The target was the small ribosomal subunit protein uS8.

Target sequence: MITDPIANVVCQINNAIRVKQKEATFYSSKVIKSILQIFEDEGYIEGFVHKTSETGISVATVFFKYKDGVSAIRGIKRVSKPGYRVYCKAKNLPIVMNGMGTAIISTNQNVMGEKESRKLNLGGEVLLHIW

Starting minibinder sequence: DDEERELRRAFIRLFRRFEATGDAARFRAEIEEIVRRYDRDDARRLARIFIDLFAFDGSGEPAAILIEYFGQ

Modelled complex:
């Protein structure tokens, strides 16, 4: 049962980087595409591609970034869950790993990292942390 | 390492440009550039991933073109 597609992606990324896979393919969505774009923009992944079939099913392939055998992703954790949502106000946006990481925020405008959310003075649902 | 990274970026760009334009001639030209510049085995491995992605939505032409250049 797939009740939390974002948690599934987080789990697959964790598994892939633990065994140092070069890429991973998993089911995607509009929200997951936005998250992966932030990961690319922030330098956590080399890049990704996203494909939607005629039936509306989406997949994404993520290409991981490693330097000297060490993943650019040091950790990734699901925060807000369907059974227990986590929100924050703009003034209380989370700081991940003393600023070394990124919180992904779902705002009323779009999905963005906490730095952009702070700049725009927007709060929202804290989807995940990455570092 | 750096060359493999550049190759991955070249394939991502190839995919994104075809998705945006549908331009088979440009697609072929970019593949020919990849064949000239990069290791054939590395390029073939990546090509297999993109063949599967294009086939996922039933797109026959870009997958067939990739098979033409990187298939057995």
């Amino acid at each position: 049962m797939i009740t939390d597609p974002i948690a599934n992606v987080v789990c697959q990324i964790n598994n892939a980087i633990r065994v140092k896979q070069k890429e991973a393919t998993f089911y995607s969505s509009k929200v997951i595409k936005s998250i992966l774009q932030i990961f690319e923009d922030e330098g956590y992944i080399e890049g990704f591609v996203h494909k939607t079939s005629e039936t509306g099913i989406s997949v994404a392939t993520v290409f991981f970034k490693y330097k000297d055998g060490v993943s650019a992703i040091r950790g990734i954790k699901r925060v807000s869950k369907p059974g227990y949502r986590v929100y924050c106000k703009a003034k209380n946006l989370p700081i991940v790993m003393n600023g070394m990481g990124t919180a992904i925020i779902s705002t009323n405008q779009n999905v963005m990292g906490e730095k952009e959310s702070r700049k725009l003075n927007l709060g929202g649902e804290v989807l995940l942390h990455i570092w | 390492d750096d060359e493999e990274r550049e190759l991955r970026r070249a394939f991502i760009r190839l995919f994104r440009r075809f998705e945006a334009t549908g331009d088979a001639a440009r697609f072929r030209a970019e593949i020919e550039e990849i064949v000239r510049r990069y290791d054939r085995d590395d390029a073939r491995r990546l090509a297999r991933i993109f063949i599967d992605l294009f086939a996922f939505d039933g797109s026959g032409e870009p997958a067939a073109i990739l098979i033409e250049y990187f298939g057995q």

All structures and changes in binding described here were predicted by computation, and none was confirmed by measurement.

The first trial changed leucine 53 to lysine in the binder's third helix, where the leucine rested against the target's Val49. Relative to the starting design, the edit seemed to strongly disfavor the modelled complex. The lysine lay against the target's Thr25 instead, and the binder's Phe15, Glu19 and Phe56 all lost their hold on the target's Lys51. A charge was probably ill suited to this nonpolar spot, and the starting design remained the current lead.

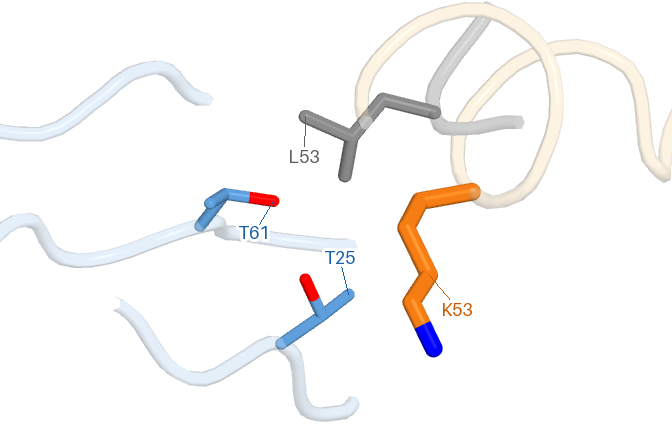
Leucine 53 to lysine near the target's Thr25 and Thr61, with the old binder overlaid on the new pose, the old side chain gray, the new one orange and target residues blue. Throughout, dashed lines are the polar contacts of just the one model drawn; the description keeps to bonds found in a majority of the models.

The second trial changed glutamate 19 to tyrosine in the first helix, where the glutamate lay against the target's Lys51 and formed a salt bridge with it. The edit greatly weakened predicted binding and was discarded. The tyrosine still touched Lys51, but a neutral ring could not replace the charge pairing, and its bulk may also have been unwelcome.

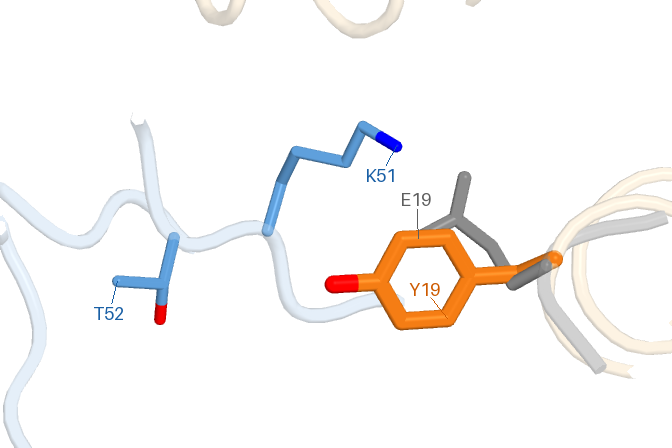
Glutamate 19 to tyrosine, with the target's Lys51 and Thr52.

Next came arginine 5 to tyrosine, replacing a first-helix residue that leaned on the target's Glu46 and paired with its charge. With this edit, the complex was expected to be about as stable as before, and the current lead stood. The tyrosine kept the contact without the salt bridge, while the binder's Arg8 gained a hydrogen bond to the backbone of the target's Phe64. The salt bridge appeared dispensable.

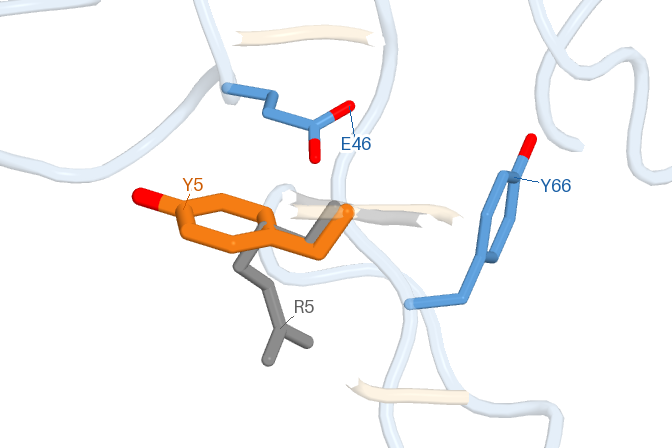
Arginine 5 to tyrosine, with the target's Glu46 and Tyr66.

The fourth trial changed arginine 9 to histidine, one turn along the helix, where the arginine also formed a salt bridge with the target's Glu46. Predicted binding stayed roughly level, and the edit was not adopted. The histidine settled against Glu46 and hydrogen-bonded to it, apparently an adequate substitute.

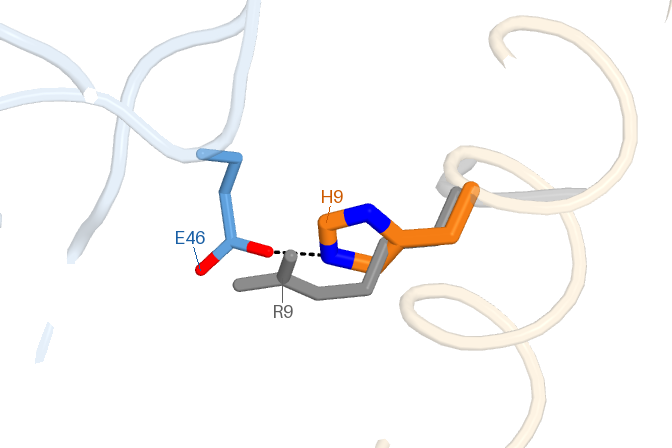
Arginine 9 to histidine, with the target's Glu46.

The fifth trial combined isoleucine 12 to valine with arginine 45 to leucine. The isoleucine covered the target's Gly47, Val49 and Phe63, while the arginine, in the third helix, paired with the target's Glu23 but lay near its like-charged Lys22. Relative to the current lead, the pair seemed to disfavor complex formation in the model and was set aside. The shorter valine no longer reached Gly47, and the leucine found no lasting partner. Either loss could have been responsible.

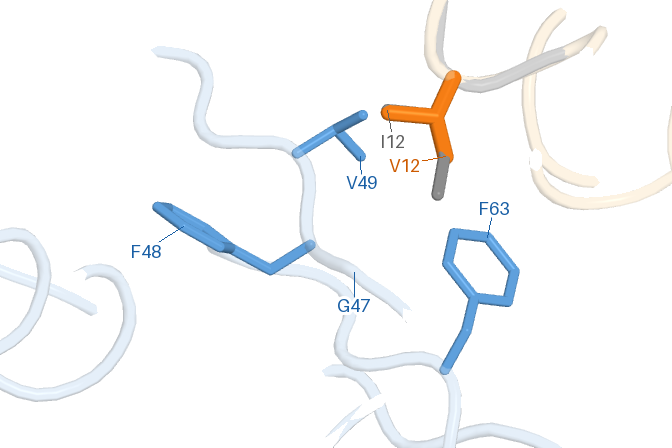
Isoleucine 12 to valine, with the target's Gly47, Phe48, Val49 and Phe63.

The sixth trial changed arginine 8 to isoleucine in the first helix, where the arginine lay against the target's Phe63. The edit strengthened predicted binding, and this design became the current lead. The isoleucine kept the Phe63 contact, although the binder's Arg5 now came near the target's like-charged Lys65. A compact hydrocarbon side chain probably suited the aromatic ring better than a long, flexible, charged one.

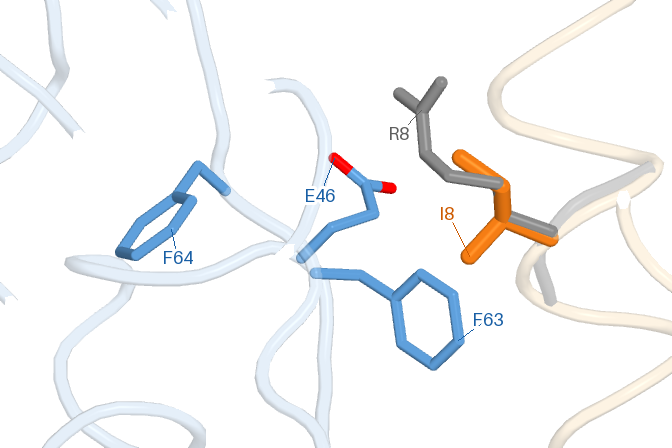
Arginine 8 to isoleucine, with the target's Glu46, Phe63 and Phe64.

The following edit was glutamate 4 to serine, near the start of the first helix, where the glutamate formed a salt bridge with the target's Lys22. The resulting complex was predicted to be about as stable as before, and the glutamate stayed. The serine made no persistent contact with the target, suggesting that this ion pair contributed little, as is common where water competes for the charges.

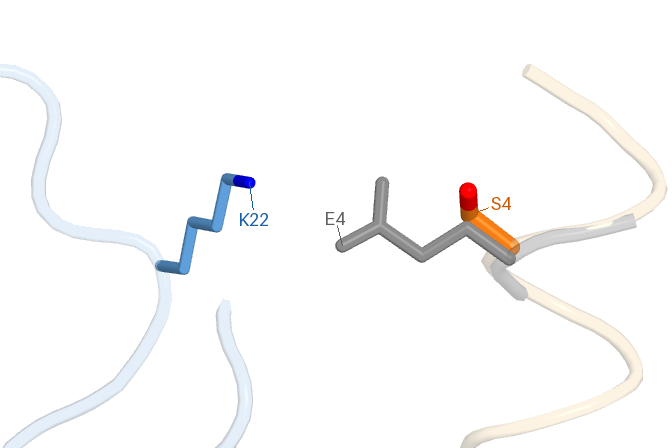
Glutamate 4 to serine, with the target's Lys22.

The eighth trial joined arginine 45 to threonine with aspartate 57 to leucine, both in the third helix. The arginine paired with the target's Glu23, and the aspartate with its Lys51. Given these edits, predicted binding dropped, and neither was kept. The threonine had no stable contact, while the leucine lay against the target's Lys51 and Ser53. Nearby, the binder's Phe56 left those same residues, its Leu53 moved from the target's Val49 to Val59, and its Ser59 hydrogen-bonded to Lys51. The cost could have come from the lost salt bridges or from this rearrangement.

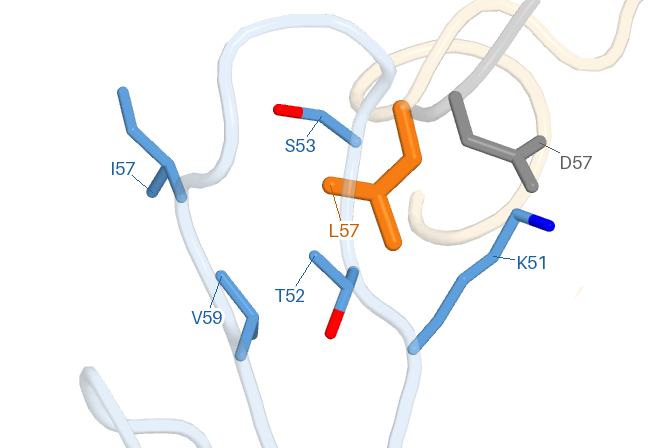
Aspartate 57 to leucine, with the target's Lys51, Thr52, Ser53, Ile57 and Val59.

The ninth trial changed phenylalanine 15 to tyrosine in the first helix, where the ring rested on the target's Val49 and Lys51. Relative to the current lead, the edit seemed to disfavor the computed complex and was dropped. The tyrosine retained Val49 but lost Lys51, perhaps because the added hydroxyl could not be accommodated without shifting the ring.

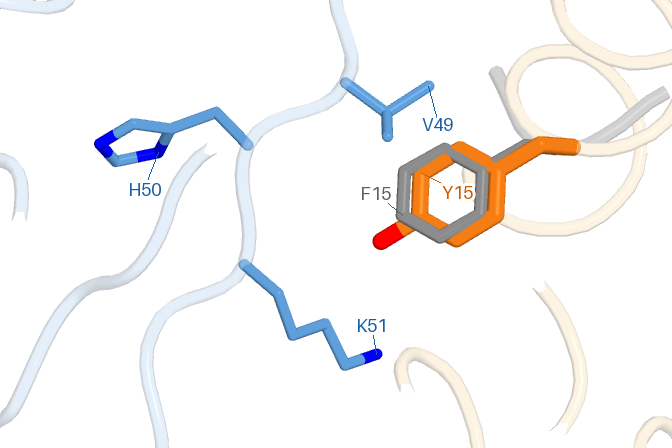
Phenylalanine 15 to tyrosine, with the target's Val49, His50 and Lys51.

The tenth trial paired phenylalanine 54 to tyrosine with aspartate 57 to alanine. The phenylalanine, in the third helix, only grazed the target's Lys51, with which the aspartate formed a salt bridge. Together the edits strengthened predicted binding, and both entered the current lead. The tyrosine made no sustained target contact, the alanine lay against Lys51, and the binder's Leu53 replaced its Phe56 in touching that lysine. These contacts did not readily explain the gain, and neither edit could be credited alone.

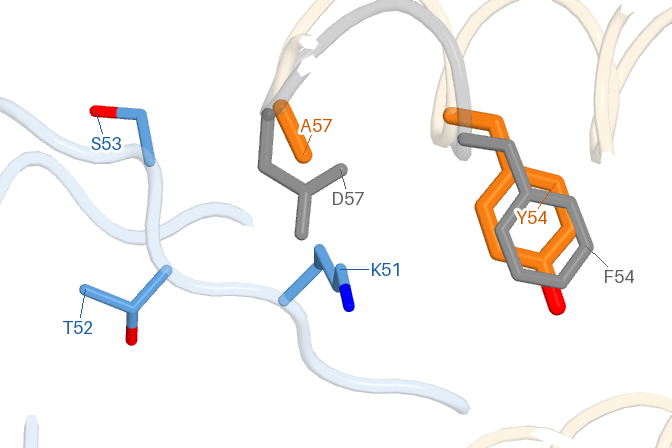
Phenylalanine 54 to tyrosine and aspartate 57 to alanine, with the target's Lys51, Thr52 and Ser53.

Next, glutamate 19 to valine accompanied phenylalanine 50 to glutamine. The glutamate paired with the target's Lys51, and the phenylalanine, in the third helix, covered its Val49 and Phe63. With both edits, the complex was expected to be far less stable, and they were rejected. The valine merely brushed Lys51 and the glutamine scarcely reached Val49, although the binder's Phe15 gained contact with the target's His50. Losing a salt bridge and a central aromatic contact together probably accounted for the decline.

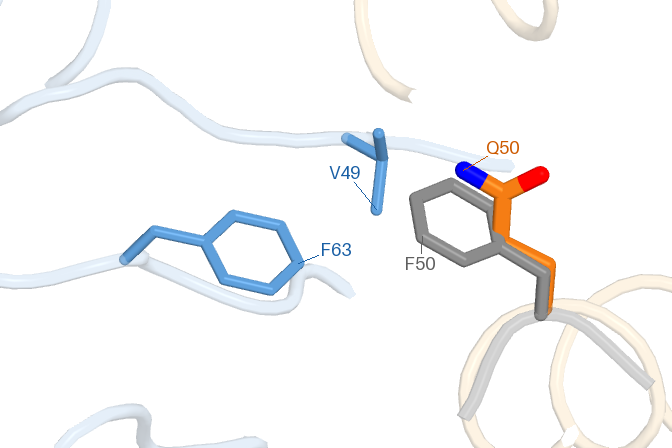
Phenylalanine 50 to glutamine, with the target's Val49 and Phe63.

The twelfth trial combined arginine 45 to asparagine with leucine 53 to phenylalanine. The arginine paired with the target's Glu23, and the leucine touched its Val49 and Lys51. Predicted binding fell, and the current lead was retained. The asparagine had no regular partner, whereas the phenylalanine spread over the target's Val49, His50, Lys51, Val59 and Ala60. Meanwhile, the binder's Phe15 lost Lys51 and its Ile49 lost the target's Phe63. The larger ring may have displaced its neighbors, though the missing salt bridge was also a possible cause.

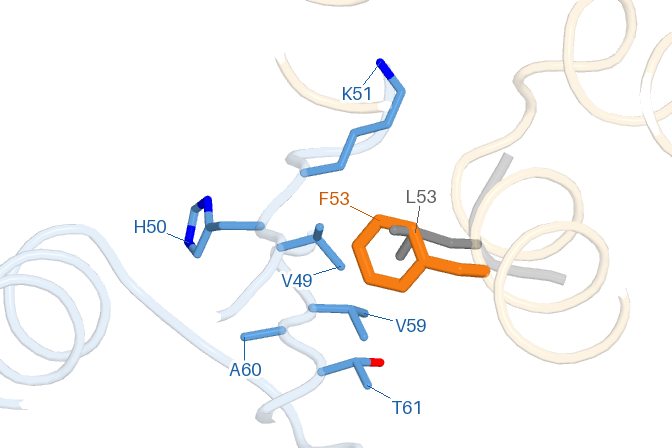
Leucine 53 to phenylalanine, with the target's Val49, His50, Lys51, Val59, Ala60 and Thr61.

The thirteenth trial changed phenylalanine 15 to aspartate, replacing the ring that lay on the target's Val49 and Lys51. Relative to the current lead, the edit seemed to favor complex formation in the model, and it was carried forward. The aspartate formed a salt bridge with Lys51. The binder's Tyr54 and Phe56 closed onto that lysine, with Phe56 also reaching the target's Thr52, while the binder's Ile12 lost Val49 and its Glu19 drew away from Lys51. A small polar residue probably served the lysine's charged tip while leaving room for the third helix's rings.

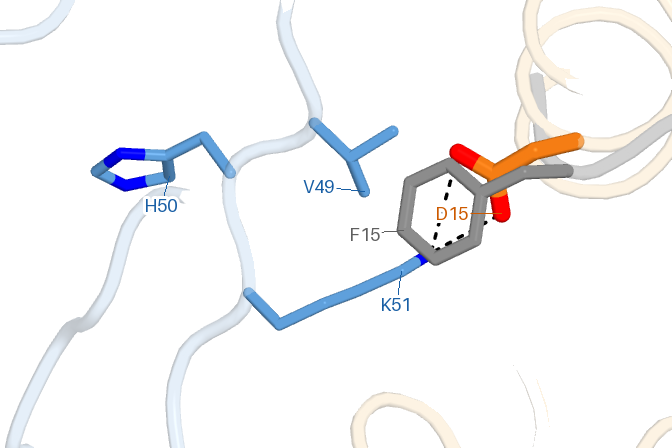
Phenylalanine 15 to aspartate, with the target's Val49, His50 and Lys51.

The fourteenth trial combined glutamate 19 to tyrosine with arginine 45 to glutamine. The glutamate now only skimmed the target's Lys51, while the arginine still paired with its Glu23. The edits weakened predicted binding and were not kept. Neither new residue held a consistent target contact. The lost Glu23 salt bridge was a plausible cause, but tyrosine 19 had also been unfavorable on its own in the starting design.

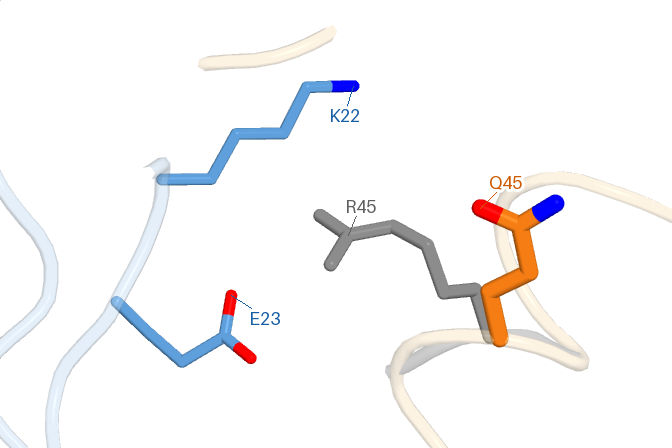
Arginine 45 to glutamine, with the target's Lys22 and Glu23.

Then came leucine 46 to aspartate in the third helix, where the leucine rested on the target's Phe63. With this edit, the complex was predicted to be much less stable, so the leucine remained. The aspartate did not engage the target, the binder's Arg9 stopped lying against the target's Glu46, and the binder's Asp15 touched the target's Val49. A carboxylate was probably costly in the nonpolar cluster around Phe63, where it could not easily stay hydrated.

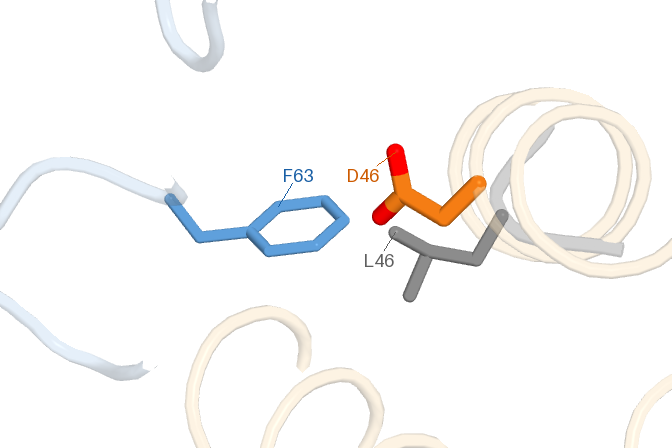
Leucine 46 to aspartate, with the target's Phe63.

The sixteenth trial changed isoleucine 8 to tyrosine, at a position then touching the target's Glu46 and Phe63. Predicted binding dropped, and the isoleucine was retained. The tyrosine kept Phe63 but lost Glu46, and the binder's Arg9 also ceased to rest against that glutamate. Like the original arginine, tyrosine may have been too long and too polar at its tip for this site.

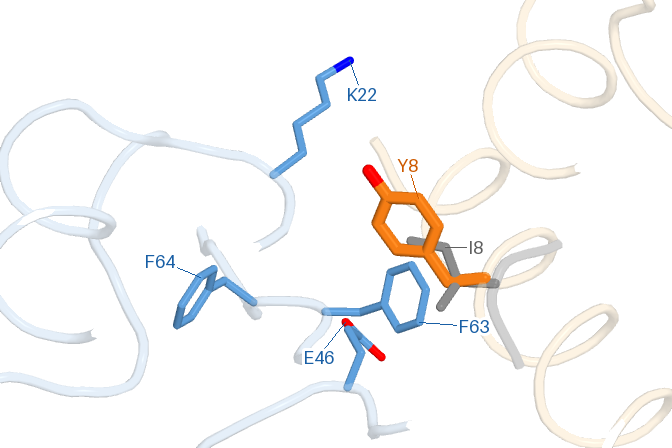
Isoleucine 8 to tyrosine, with the target's Lys22, Glu46, Phe63 and Phe64.

The seventeenth trial changed arginine 5 to alanine. The arginine lay against the target's Glu46 in a salt bridge, close to its like-charged Lys65. Relative to the current lead, the edit seemed to leave the modelled association essentially unaffected, and it was not adopted. The alanine hardly reached Glu46, and the binder's Arg9 lay less closely against it. Relief of repulsion may have offset these losses, or, as the earlier tyrosine suggested, the position simply mattered little.

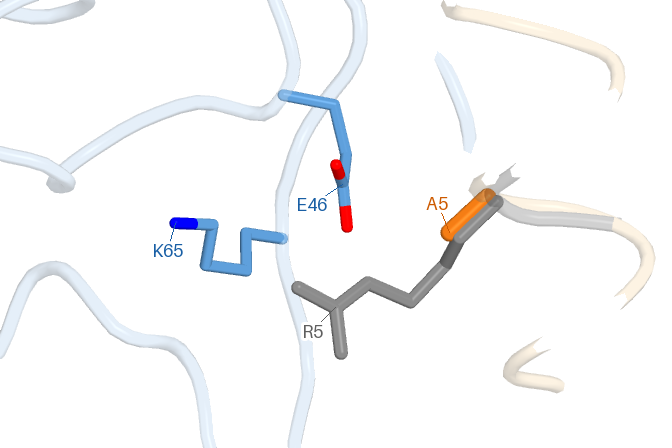
Arginine 5 to alanine, with the target's Glu46 and Lys65.

The eighteenth trial changed aspartate 15 to asparagine, replacing a salt-bridge partner of the target's Lys51. The edit left predicted binding about the same, and the aspartate stayed. The asparagine hydrogen-bonded to Lys51, which suggested that small size and the ability to accept a hydrogen bond mattered more here than a full negative charge.

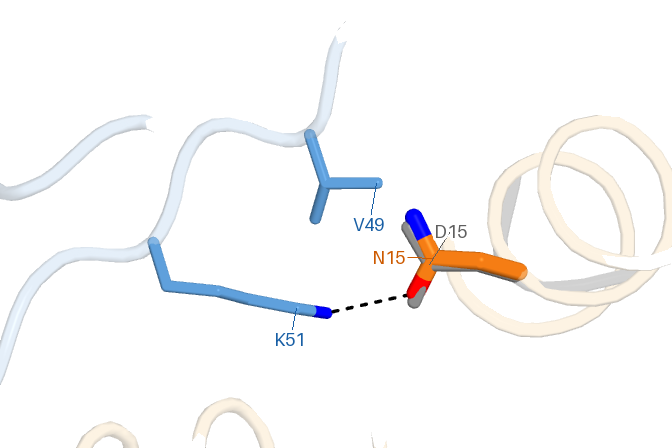
Aspartate 15 to asparagine, with the target's Val49 and Lys51.

The best design was therefore that of the thirteenth trial, carrying arginine 8 to isoleucine, phenylalanine 15 to aspartate, phenylalanine 54 to tyrosine and aspartate 57 to alanine. It was predicted to bind far better than the starting design, through a confidently modelled interface.

Final sequence: DDEERELIRAFIRLDRRFEATGDAARFRAEIEEIVRRYDRDDARRLARIFIDLYAFAGSGEPAAILIEYFGQ

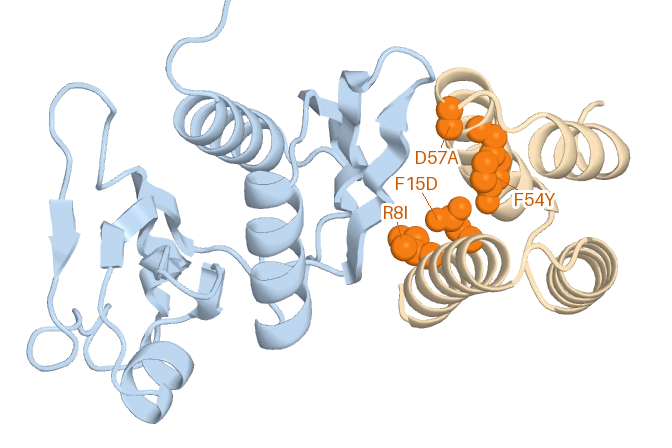
The whole final complex, with the target pale blue, the binder pale orange and the side chains that differ from the start shown as orange spheres.

The predictions favored a nonpolar core over the target's Phe63 and Val49, supplied by the binder's Ile8, Ile12, Leu46, Ile49, Phe50 and Leu53. Isoleucine suited position 8 better than arginine or tyrosine, and aspartate at 46 and lysine at 53 were the clearest things to avoid. Around the target's Lys51, they favored a small polar residue at binder position 15, either aspartate or asparagine, together with the pairing of Tyr54 and Ala57, beside Phe56. Tyrosine was disfavored at 15 and 19.

Among the binder's charged residues, positions 4, 5 and 9 tolerated the single replacements tried, whereas Arg16, paired with the target's Glu40, went untested. Every design that replaced Glu19 or Arg45 was predicted to bind less well, although Arg45 was never changed alone. On balance, the predictions favored keeping both, holding charge out of the nonpolar core, and giving the target's Lys51 a compact polar partner.